Nanobody variants against a Vibrio DUF3389 domain-containing protein

Target, the DUF3389 domain-containing protein from Vibrio: MVISFKSGKVIATLHEIVVKIDGDHCTTLHSQVDAITLIGKGANVITSNSSETKWSVKLDNEEQLKELSAHIGIHIQ

Starting nanobody, numbered sequentially along its chain: DVQLVESGGGLVQPGGSLRLSCAASGRTSSNTLMGWFRQAPGKAREFVVAILGDSIRYDAVSLEGRFTISRDNAKNTVYLQINSLRPEDTAVYYCASLSVLVVTRGGYYELADYWGQGTLVTVSS

Predicted starting complex, target first:
């Protein structure tokens, strides 16, 4: 699935998440779904924590977070 | 809009400790991603530490855990506790509201929505 938001887009499969951040740096973030945490309650943040890289990206709204949650099977915290 | 105001900077001796505050206006949520950065004279701004929600923390590896972030939701404030201060910690310290943060062993990348004005910390004998 693809979610477009203010800072770029999220490309999600059942196993992997890719976040492409718009701008001069063309930053691309990768994570396995099992390393993803979804933070709700006003934050609307995707966060990934692995041994080598930790990242967080804010989405535009709760609806986007819920769509992602349903697709990858990760509960929103 | 959000406004961020840092305070608590000052002159401190090596080995001392200091607590900086960042008061946010126009925000009530405890879950936002907030970070501390610093800029020494003549150097690029660098990442120090960040907090997401109440408990998720991001630390700059090079600072060896001497910097601790916390937040007080009732006061809409985040804090930076700086321990074992060294002369190289002399810098203007900024807080920021972040939309993107990436932390690796080799560095960091950020996009900030808002920056504070900064508070000066000077570590000198």
């Amino acid at each position: 699935m693809v979610i477009s938001f203010k800072s770029g887009k999220v490309i999600a499969t059942l196993h992997e998440i890719v976040v492409k951040i718009d701008g001069d740096h063309c930053t691309t973030l990768h994570s396995q779904v099992d390393a993803i945490t979804l933070i709700g309650k006003g934050a609307n943040v995707i966060t990934s924590n692995s041994s080598e890289t930790k990242w967080s990206v804010k989405l535009d709204n709760e609806e986007q977070l819920k769509e992602l949650s349903a697709h990858i099977g990760i509960h929103i915290q | 809009d959000v406004q961020l105001v840092e305070s608590g900077g000052g002159l401190v001796q090596p080995g001392g400790s200091l607590r900086l505050s960042c008061a946010a206006s126009g925000r009530t949520s405890s879950n936002t991603l907030m970070g501390w950065f610093r800029q020494a004279p003549g150097k690029a701004r660098e990442f120090v530490v960040a907090i997401l929600g109440d408990s998720i923390r991001y630390d700059a590896v090079s600072l060896e855990g001497r910097f601790t972030i916390s937040r007080d939701n009732a006061k809409n404030t985040v804090y930076l506790q700086i321990n074992s201060l060294r002369p190289e910690d002399t810098a203007v310290y900024y807080c920021a509201s972040l939309s993107v943060l990436v932390v690796t062993r080799g560095g960091y990348y950020e996009l900030a929505d808002y920056w504070g004005q900064g508070t000066l910390v000077t570590v000198s004998s």

All structures and binding effects here are computed, not measured.

1. Binder Tyr58, in CDR2, hydrogen-bonds to target Thr47 and Ser56 and rests against Lys54. Is binding lost with Tyr58 to Phe? Prediction: No, it is about preserved, so the starting design remains the reference, meaning the best so far. Phe gives up the hydrogen bonds but lies against target Lys54, Trp55 and Ser56, while binder Arg57 gains a backbone hydrogen bond to Lys54. These contacts may offset the missing hydroxyl.

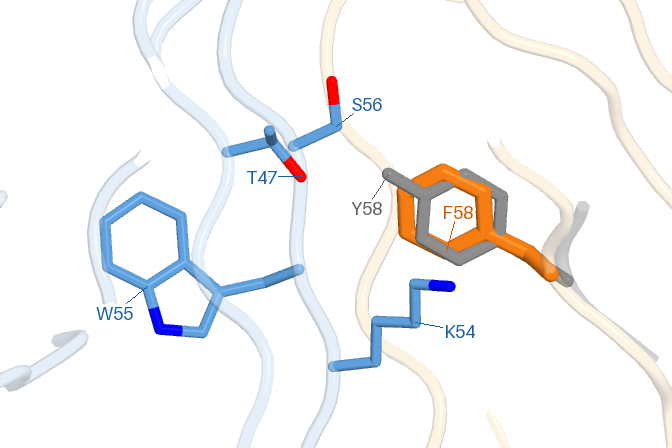
Tyr58 to Phe, with the old side chain gray, the new one orange, and target Thr47, Lys54, Trp55 and Ser56 blue. The close-ups each come from a single predicted structure, whose polar contacts are dashed; the description keeps to bonds found in a majority of the models.

2. Binder Asn31 in CDR1 hydrogen-bonds to the backbone of target Lys41. In CDR3, Leu111 grazes target Ile21, and Asp113 forms salt bridges with target Lys6 and Lys58. Is it worth combining Asn31 to Met, Leu111 to Phe and Asp113 to Asn? Prediction: Probably not; binding is expected to fall sharply. No reliable complex emerges. Losing both a polar side chain and a negative charge could contribute, but the replacements cannot be separated.

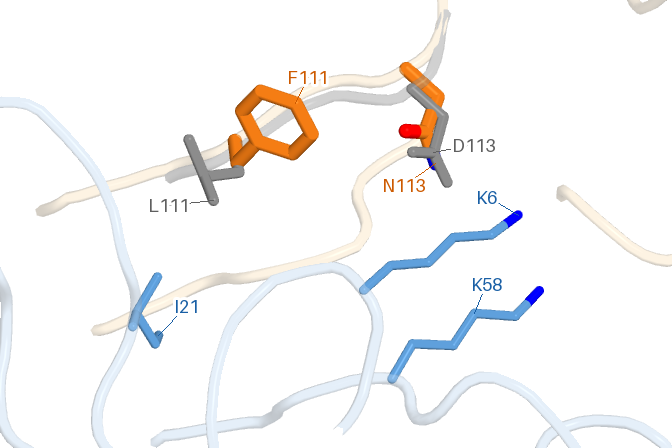
Asp113 to Asn and Leu111 to Phe, with target Lys6, Ile21 and Lys58.

3. Binder Ile56 in CDR2 leans on target Ile39, and Val103 in CDR3 shares a backbone hydrogen bond with target Lys54. Would a variant with Ile56 to Gln and Val103 to Lys bind less well than the reference? Prediction: Yes, far less well. Gln56 only brushes target Thr47. Lys103 keeps the backbone bond, but binder Asn31 and Thr104 lose their contacts. A lost hydrophobic pairing or a positive charge near target Lys54 may be responsible.

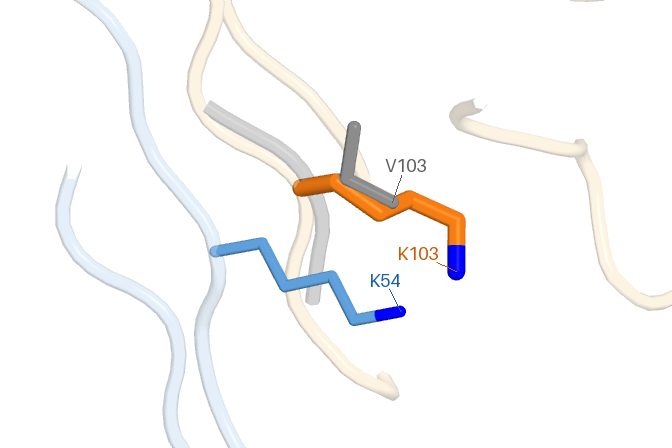
Val103 to Lys, with target Lys54.

4. Binder Tyr109 in CDR3 sits against target His25. Does Tyr109 to Arg give a binder at least as good as the reference? Prediction: Yes, a better one, and it becomes the reference. Arg109 hydrogen-bonds to Thr27 on a target strand. Its long, flexible side chain probably reaches a polar partner that the ring does not engage.

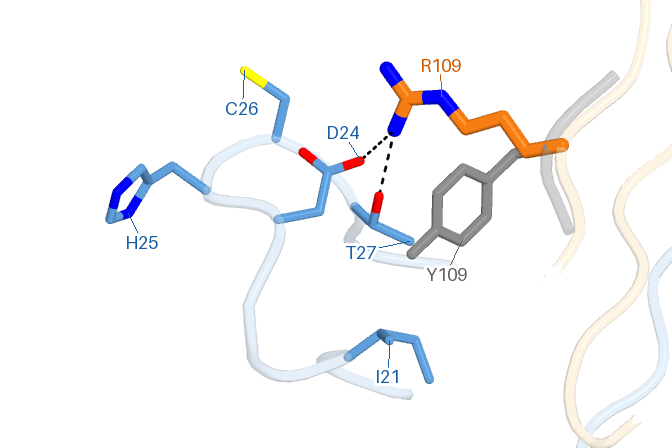
Tyr109 to Arg, with target Ile21, His25 and Thr27.

5. In CDR3, binder Ser99 pairs backbone to backbone with target Lys58, and Arg105 skims target Glu52. With Ser99 to Tyr and Arg105 to His, would the complex be more or less stable? Prediction: Much less stable. The binder finds no dependable placement. A large ring at 99 might crowd the backbone pairing, though the reduced positive charge at 105 could also matter.

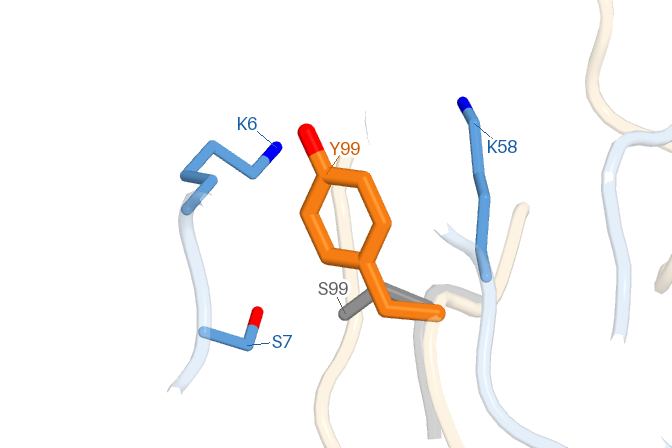
Ser99 to Tyr, overlaid on the reference pose, with target Lys6, Ser7 and Lys58.

6. Binder Val102 in CDR3 nestles against target Leu29 and Trp55. Does Val102 to Ile raise binding? Prediction: It doesn't; binding is roughly flat, and Val stays. Ile reaches the same partners, while binder Val100 loses touch with target Ile21. This hydrophobic patch seems to accept an extra carbon without rewarding it.

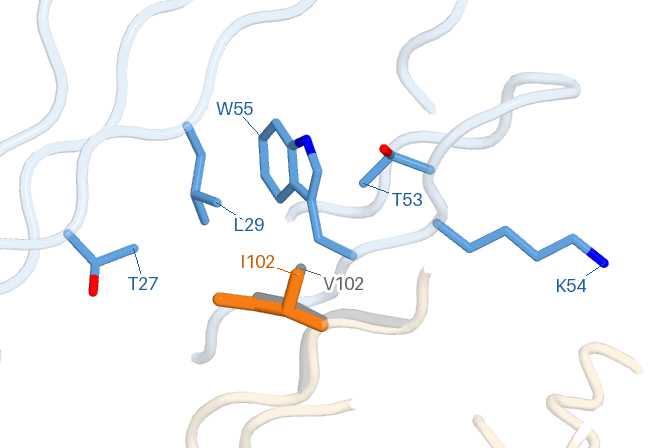
Val102 to Ile, with target Leu29 and Trp55.

7. Binder Thr32 in CDR1 lightly touches target loop residues Gly42 and Ala43, and Arg109 hydrogen-bonds to target Thr27. Is binding lost with Thr32 to Ala and Arg109 to Tyr? Prediction: Yes, binding declines, and neither is kept. Ala32 settles against target Ala43 and Tyr109 returns to His25, while binder Ile56 leaves target Ile39. Undoing the gain of variant 4 plausibly explains the drop, though Ala32 may contribute.

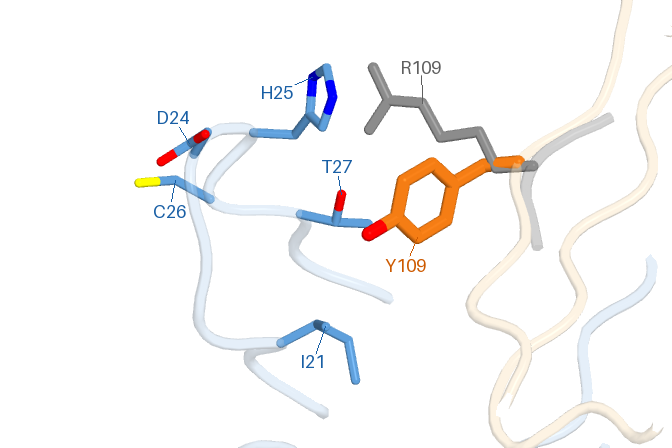
Arg109 to Tyr, with target Ile21, His25 and Thr27.

8. Binder Ser29 in CDR1 meets target Gly42, and Tyr58 still hydrogen-bonds to target Thr47 and Ser56. Is Ser29 to Thr with Tyr58 to Phe worth making? Prediction: Probably, yes. A gain in binding is expected, and both join the reference. Thr29 has no lasting target contact, Phe58 repeats its contacts from variant 1, and binder Asn31 now meets target Gly42 and Ala43. The salt bridge from binder Asp113 to target Lys58 disappears. Since Phe58 alone is neutral in the starting design, the gain may involve a CDR1 adjustment, but the contacts leave the cause unclear.

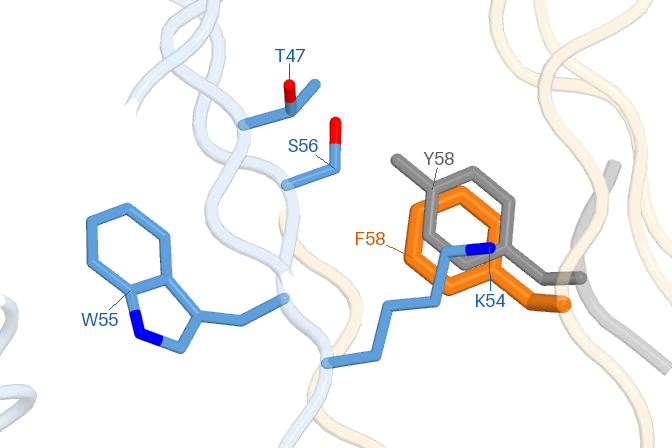
Tyr58 to Phe, with target Thr47, Lys54, Trp55 and Ser56.

9. Binder Leu33 in CDR1 grazes target Ser56, Leu52 in CDR2 rests on target Val45, and Arg109 contacts target His25 and Thr27. Would a variant with Leu33 to Pro, Leu52 to Ile and Arg109 to Tyr bind less well than the reference? Prediction: No, it would bind better, and all three carry forward. Pro33 lies against target Val45, and Ile52 spans Val45, Thr47 and Ser56. Binder Thr32 and Ile56 pick up target Ala43 and Thr37, respectively, while Tyr109 makes only glancing contact. A closer fit of CDR1 and CDR2 against the target's strands probably outweighs the lost Arg hydrogen bond.

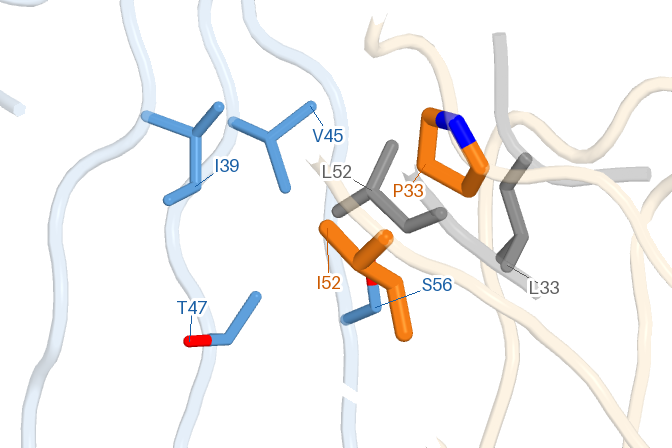
Leu52 to Ile and Leu33 to Pro, with target Ile39, Val45, Thr47 and Ser56.

10. Binder Ile56 covers target Thr37 and Ile39, and Arg105 skims target Glu52. Does a variant with Ile56 to Lys and Arg105 to Gly at least match the reference? Prediction: No, it falls far short. No convincing complex forms. Lys would put a charge against a largely nonpolar surface, and Gly might loosen CDR3; either could be costly.

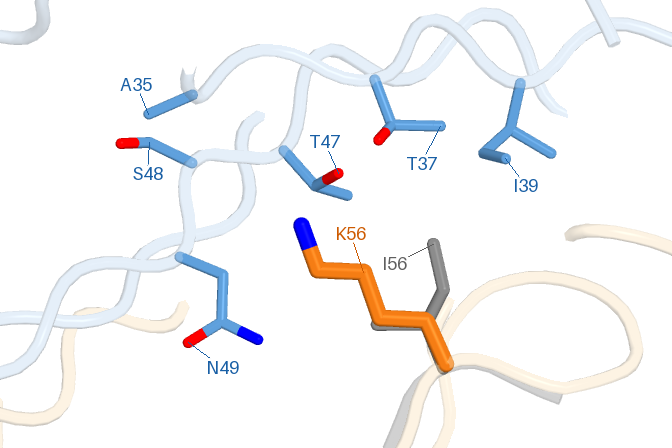
Ile56 to Lys, overlaid on the reference pose, with target Thr37, Ile39 and Thr47.

11. Binder Val102 still sits against target Leu29 and Trp55. Would Val102 to Trp make the complex more or less stable? Prediction: Less stable, so Val stays. Trp keeps both partners and adds target Thr27, and binder Asp113 regains its salt bridge to target Lys58. However, binder Ile52 loses target Val45 and Ile56 loses Ile39. The bulky ring may shift the binder at the expense of CDR2.

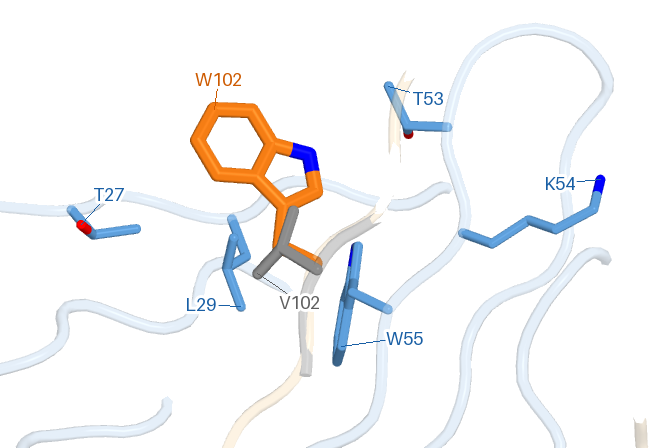
Val102 to Trp, with target Thr27, Leu29 and Trp55.

12. At the same contact with target Leu29 and Trp55, does binder Val102 to Leu raise binding? Prediction: It doesn't; binding is about level, and the reference stands. Leu keeps both partners. Binder Val100 and Tyr109 gain target Ile21 and Thr27, respectively, while Thr104 loses Thr53. As with Ile, a modestly larger aliphatic side chain appears to fit.

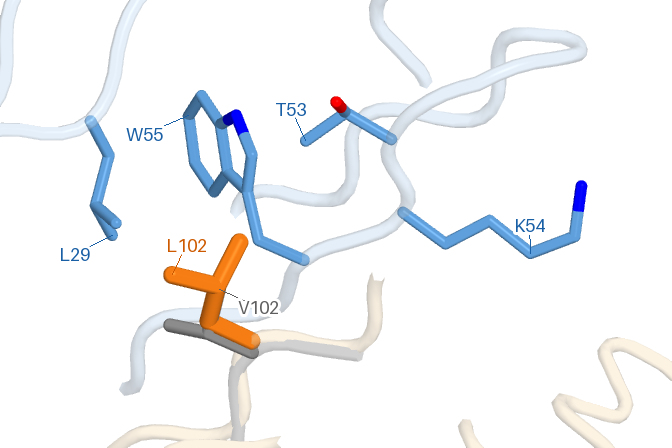
Val102 to Leu, with target Leu29 and Trp55.

13. Binder Val103 pairs with the backbone of target Lys54, and Asp113, also in CDR3, now only brushes target Lys58. Is binding lost with Val103 to Gln and Asp113 to Glu? Prediction: Yes, binding declines. Gln103 keeps the backbone bond, Glu113 forms a salt bridge with target Lys58, and binder Asn31 hydrogen-bonds to target Lys41 again. These contacts do not explain the loss. Possibly Val, being branched near its backbone, holds a strand shape better than Gln.

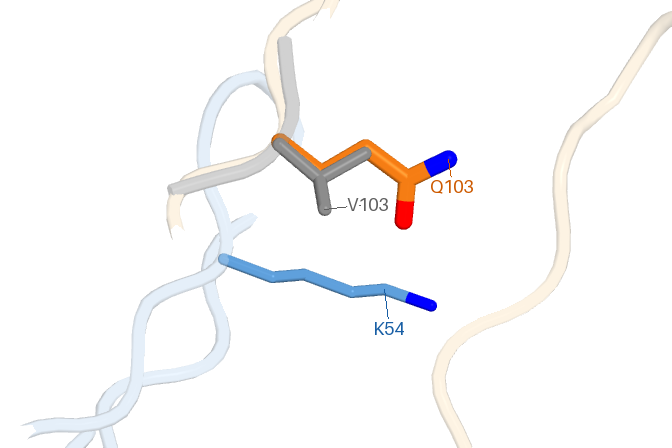
Val103 to Gln, with target Lys54.

14. Binder Pro33 lies against target Val45, and Arg105 is just within reach of target Glu52. Is Pro33 to Thr with Arg105 to Leu worth making? Prediction: Probably not; a steep fall in binding is expected. The binder docks differently, with Thr33 grazing target Thr27 and Leu105 against target His30, Ser31 and Gln32. Losing the Pro contact or exposing a hydrophobic Leu might favor that move.

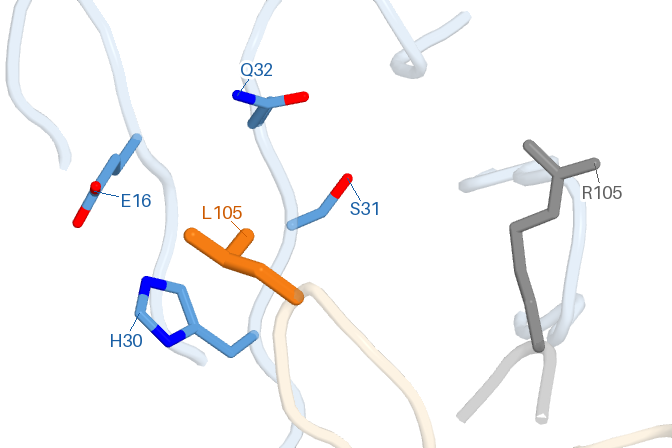
Arg105 to Leu, with the reference laid onto the variant's pose, beside target His30, Ser31 and Gln32.

15. In CDR2, binder Ile52 spans target Val45, Thr47 and Ser56, and Gly53 grazes target Ile39. In CDR3, Leu101 pairs with the backbone of target Ser56. Would a variant with Ile52 to Val, Gly53 to Tyr and Leu101 to Arg bind less well than the reference? Prediction: Yes, much less well. Its placement is too uncertain to assign contacts. Tyr may not fit where Gly sits, but the smaller Val and charged Arg are also suspects.

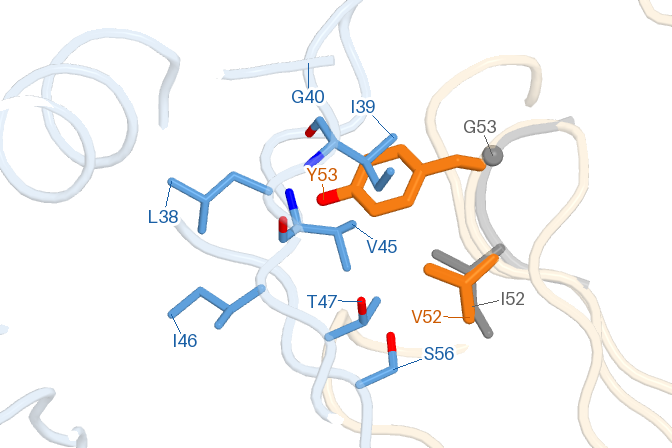
Ile52 to Val and Gly53 to Tyr, overlaid on the reference pose, with target Ile39, Val45, Thr47 and Ser56.

16. Binder Ile52 rests on target Val45, Thr47 and Ser56. Does Ile52 to Arg alone give a binder at least as good as the reference? Prediction: No, it falls far short. No trustworthy binding arrangement appears. This uncharged surface probably offers neither room for a long side chain nor a partner for its charge.

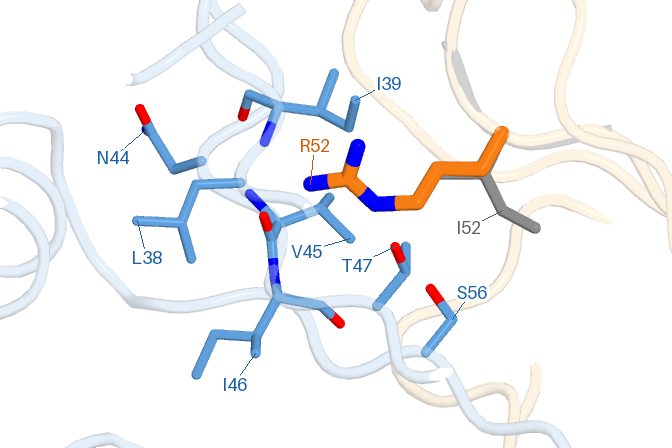
Ile52 to Arg, overlaid on the reference pose, with target Val45, Thr47 and Ser56.

17. Binder Phe58 lies against target Lys54 and Trp55, while Leu101 and Val103 pair with the backbones of target Ser56 and Lys54. With Phe58 to Trp, Leu101 to Asp and Val103 to Ile, would the complex be more or less stable? Prediction: Far less stable. The binder has no well-defined position. Asp tends to disfavor strands and Trp needs more room, but neither is tested alone.

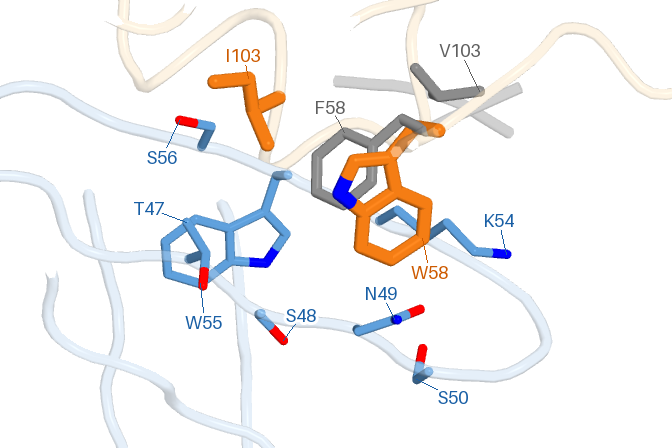
Phe58 to Trp and Val103 to Ile, overlaid on the reference pose, with target Lys54, Trp55 and Ser56.

18. In CDR2, binder Ile52 contacts target Val45, Thr47 and Ser56, Ile56 contacts target Thr37 and Ile39, and Phe58 contacts target Lys54 and Trp55. Do Ile52 to Leu, Ile56 to Pro and Phe58 to Ser together raise binding? Prediction: They don't; they lower it greatly. Leu52 retains only target Ser56, and Pro56 and Ser58 make no consistent contact. Stripping away so much of CDR2's hydrophobic surface is the likely cause.

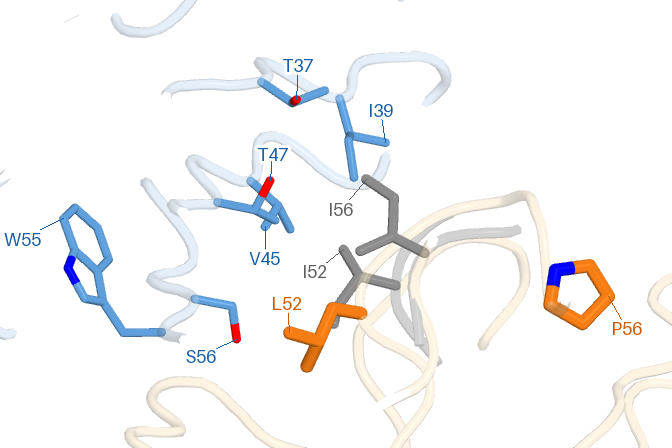
Ile52 to Leu and Ile56 to Pro, with target Thr37, Ile39, Val45, Thr47 and Ser56.

19. Binder Leu101 pairs with the backbone of target Ser56, Val102 touches target Leu29 and Trp55, and Tyr109 brushes target Ile21 and Thr27. Is binding lost with Leu101 to Tyr, Val102 to Leu and Tyr109 to Trp? Prediction: Yes, it declines steeply. Tyr101 keeps the backbone bond and presses on target Ser56, Leu102 keeps its partners, and Trp109 rests on target Thr27. Binder Thr32, Ile52 and Ile56 lose target Ala43, Ser56 and Thr37, respectively, though other contacts appear. Leu102 alone is neutral, so the larger rings may be unsettling the fit.

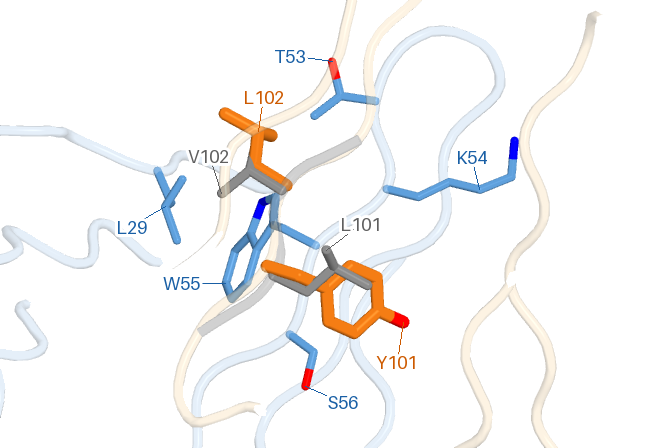
Val102 to Leu and Leu101 to Tyr, with target Leu29, Trp55 and Ser56.

The best design is variant 9, with a confidently modelled interface and far better predicted binding than the start. It carries Ser29 to Thr, Leu33 to Pro, Leu52 to Ile and Tyr58 to Phe, with position 109 back to its original Tyr.

Final sequence: DVQLVESGGGLVQPGGSLRLSCAASGRTTSNTPMGWFRQAPGKAREFVVAIIGDSIRFDAVSLEGRFTISRDNAKNTVYLQINSLRPEDTAVYYCASLSVLVVTRGGYYELADYWGQGTLVTVSS

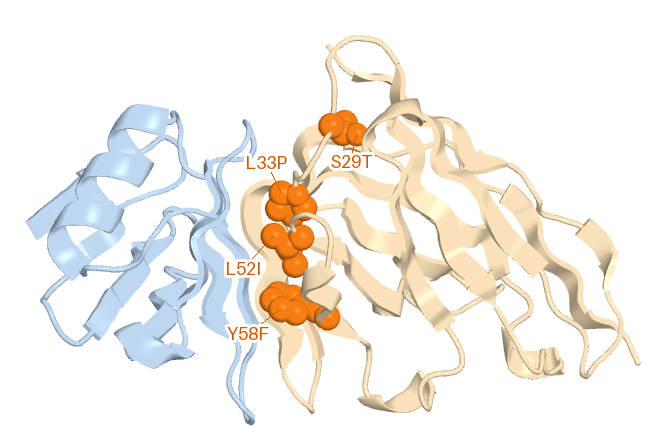
The final complex, with the target pale blue, the binder pale orange and side chains that differ from the start as orange spheres.

What does this target want from a binder? The predictions favor a CDR3 that runs along the target's strand, with binder Ser99, Leu101 and Val103 pairing with the backbones of target Lys58, Ser56 and Lys54, and Thr104 against target Thr53. Position 102 suits Val, Ile or Leu against target Leu29 and Trp55.

They also favor a compact, mostly hydrophobic face on the binder's other loops: Thr32 at target Ala43, Pro33 at Val45, Ile52 across Val45, Thr47 and Ser56, Ile56 at Thr37 and Ile39, and an aromatic ring at 58 beside Lys54 and Trp55.

The clearest things to avoid are Arg at 52 and Trp at 102, each predicted to weaken binding on its own. Polar or charged residues at 56 and replacements at 99, 101, 103 or 105 also fare poorly, but only in combinations, so their individual costs are uncertain. Arg109 helps in the starting design, yet the best design does without it, and an added salt bridge to target Lys58 is no guarantee of better predicted binding.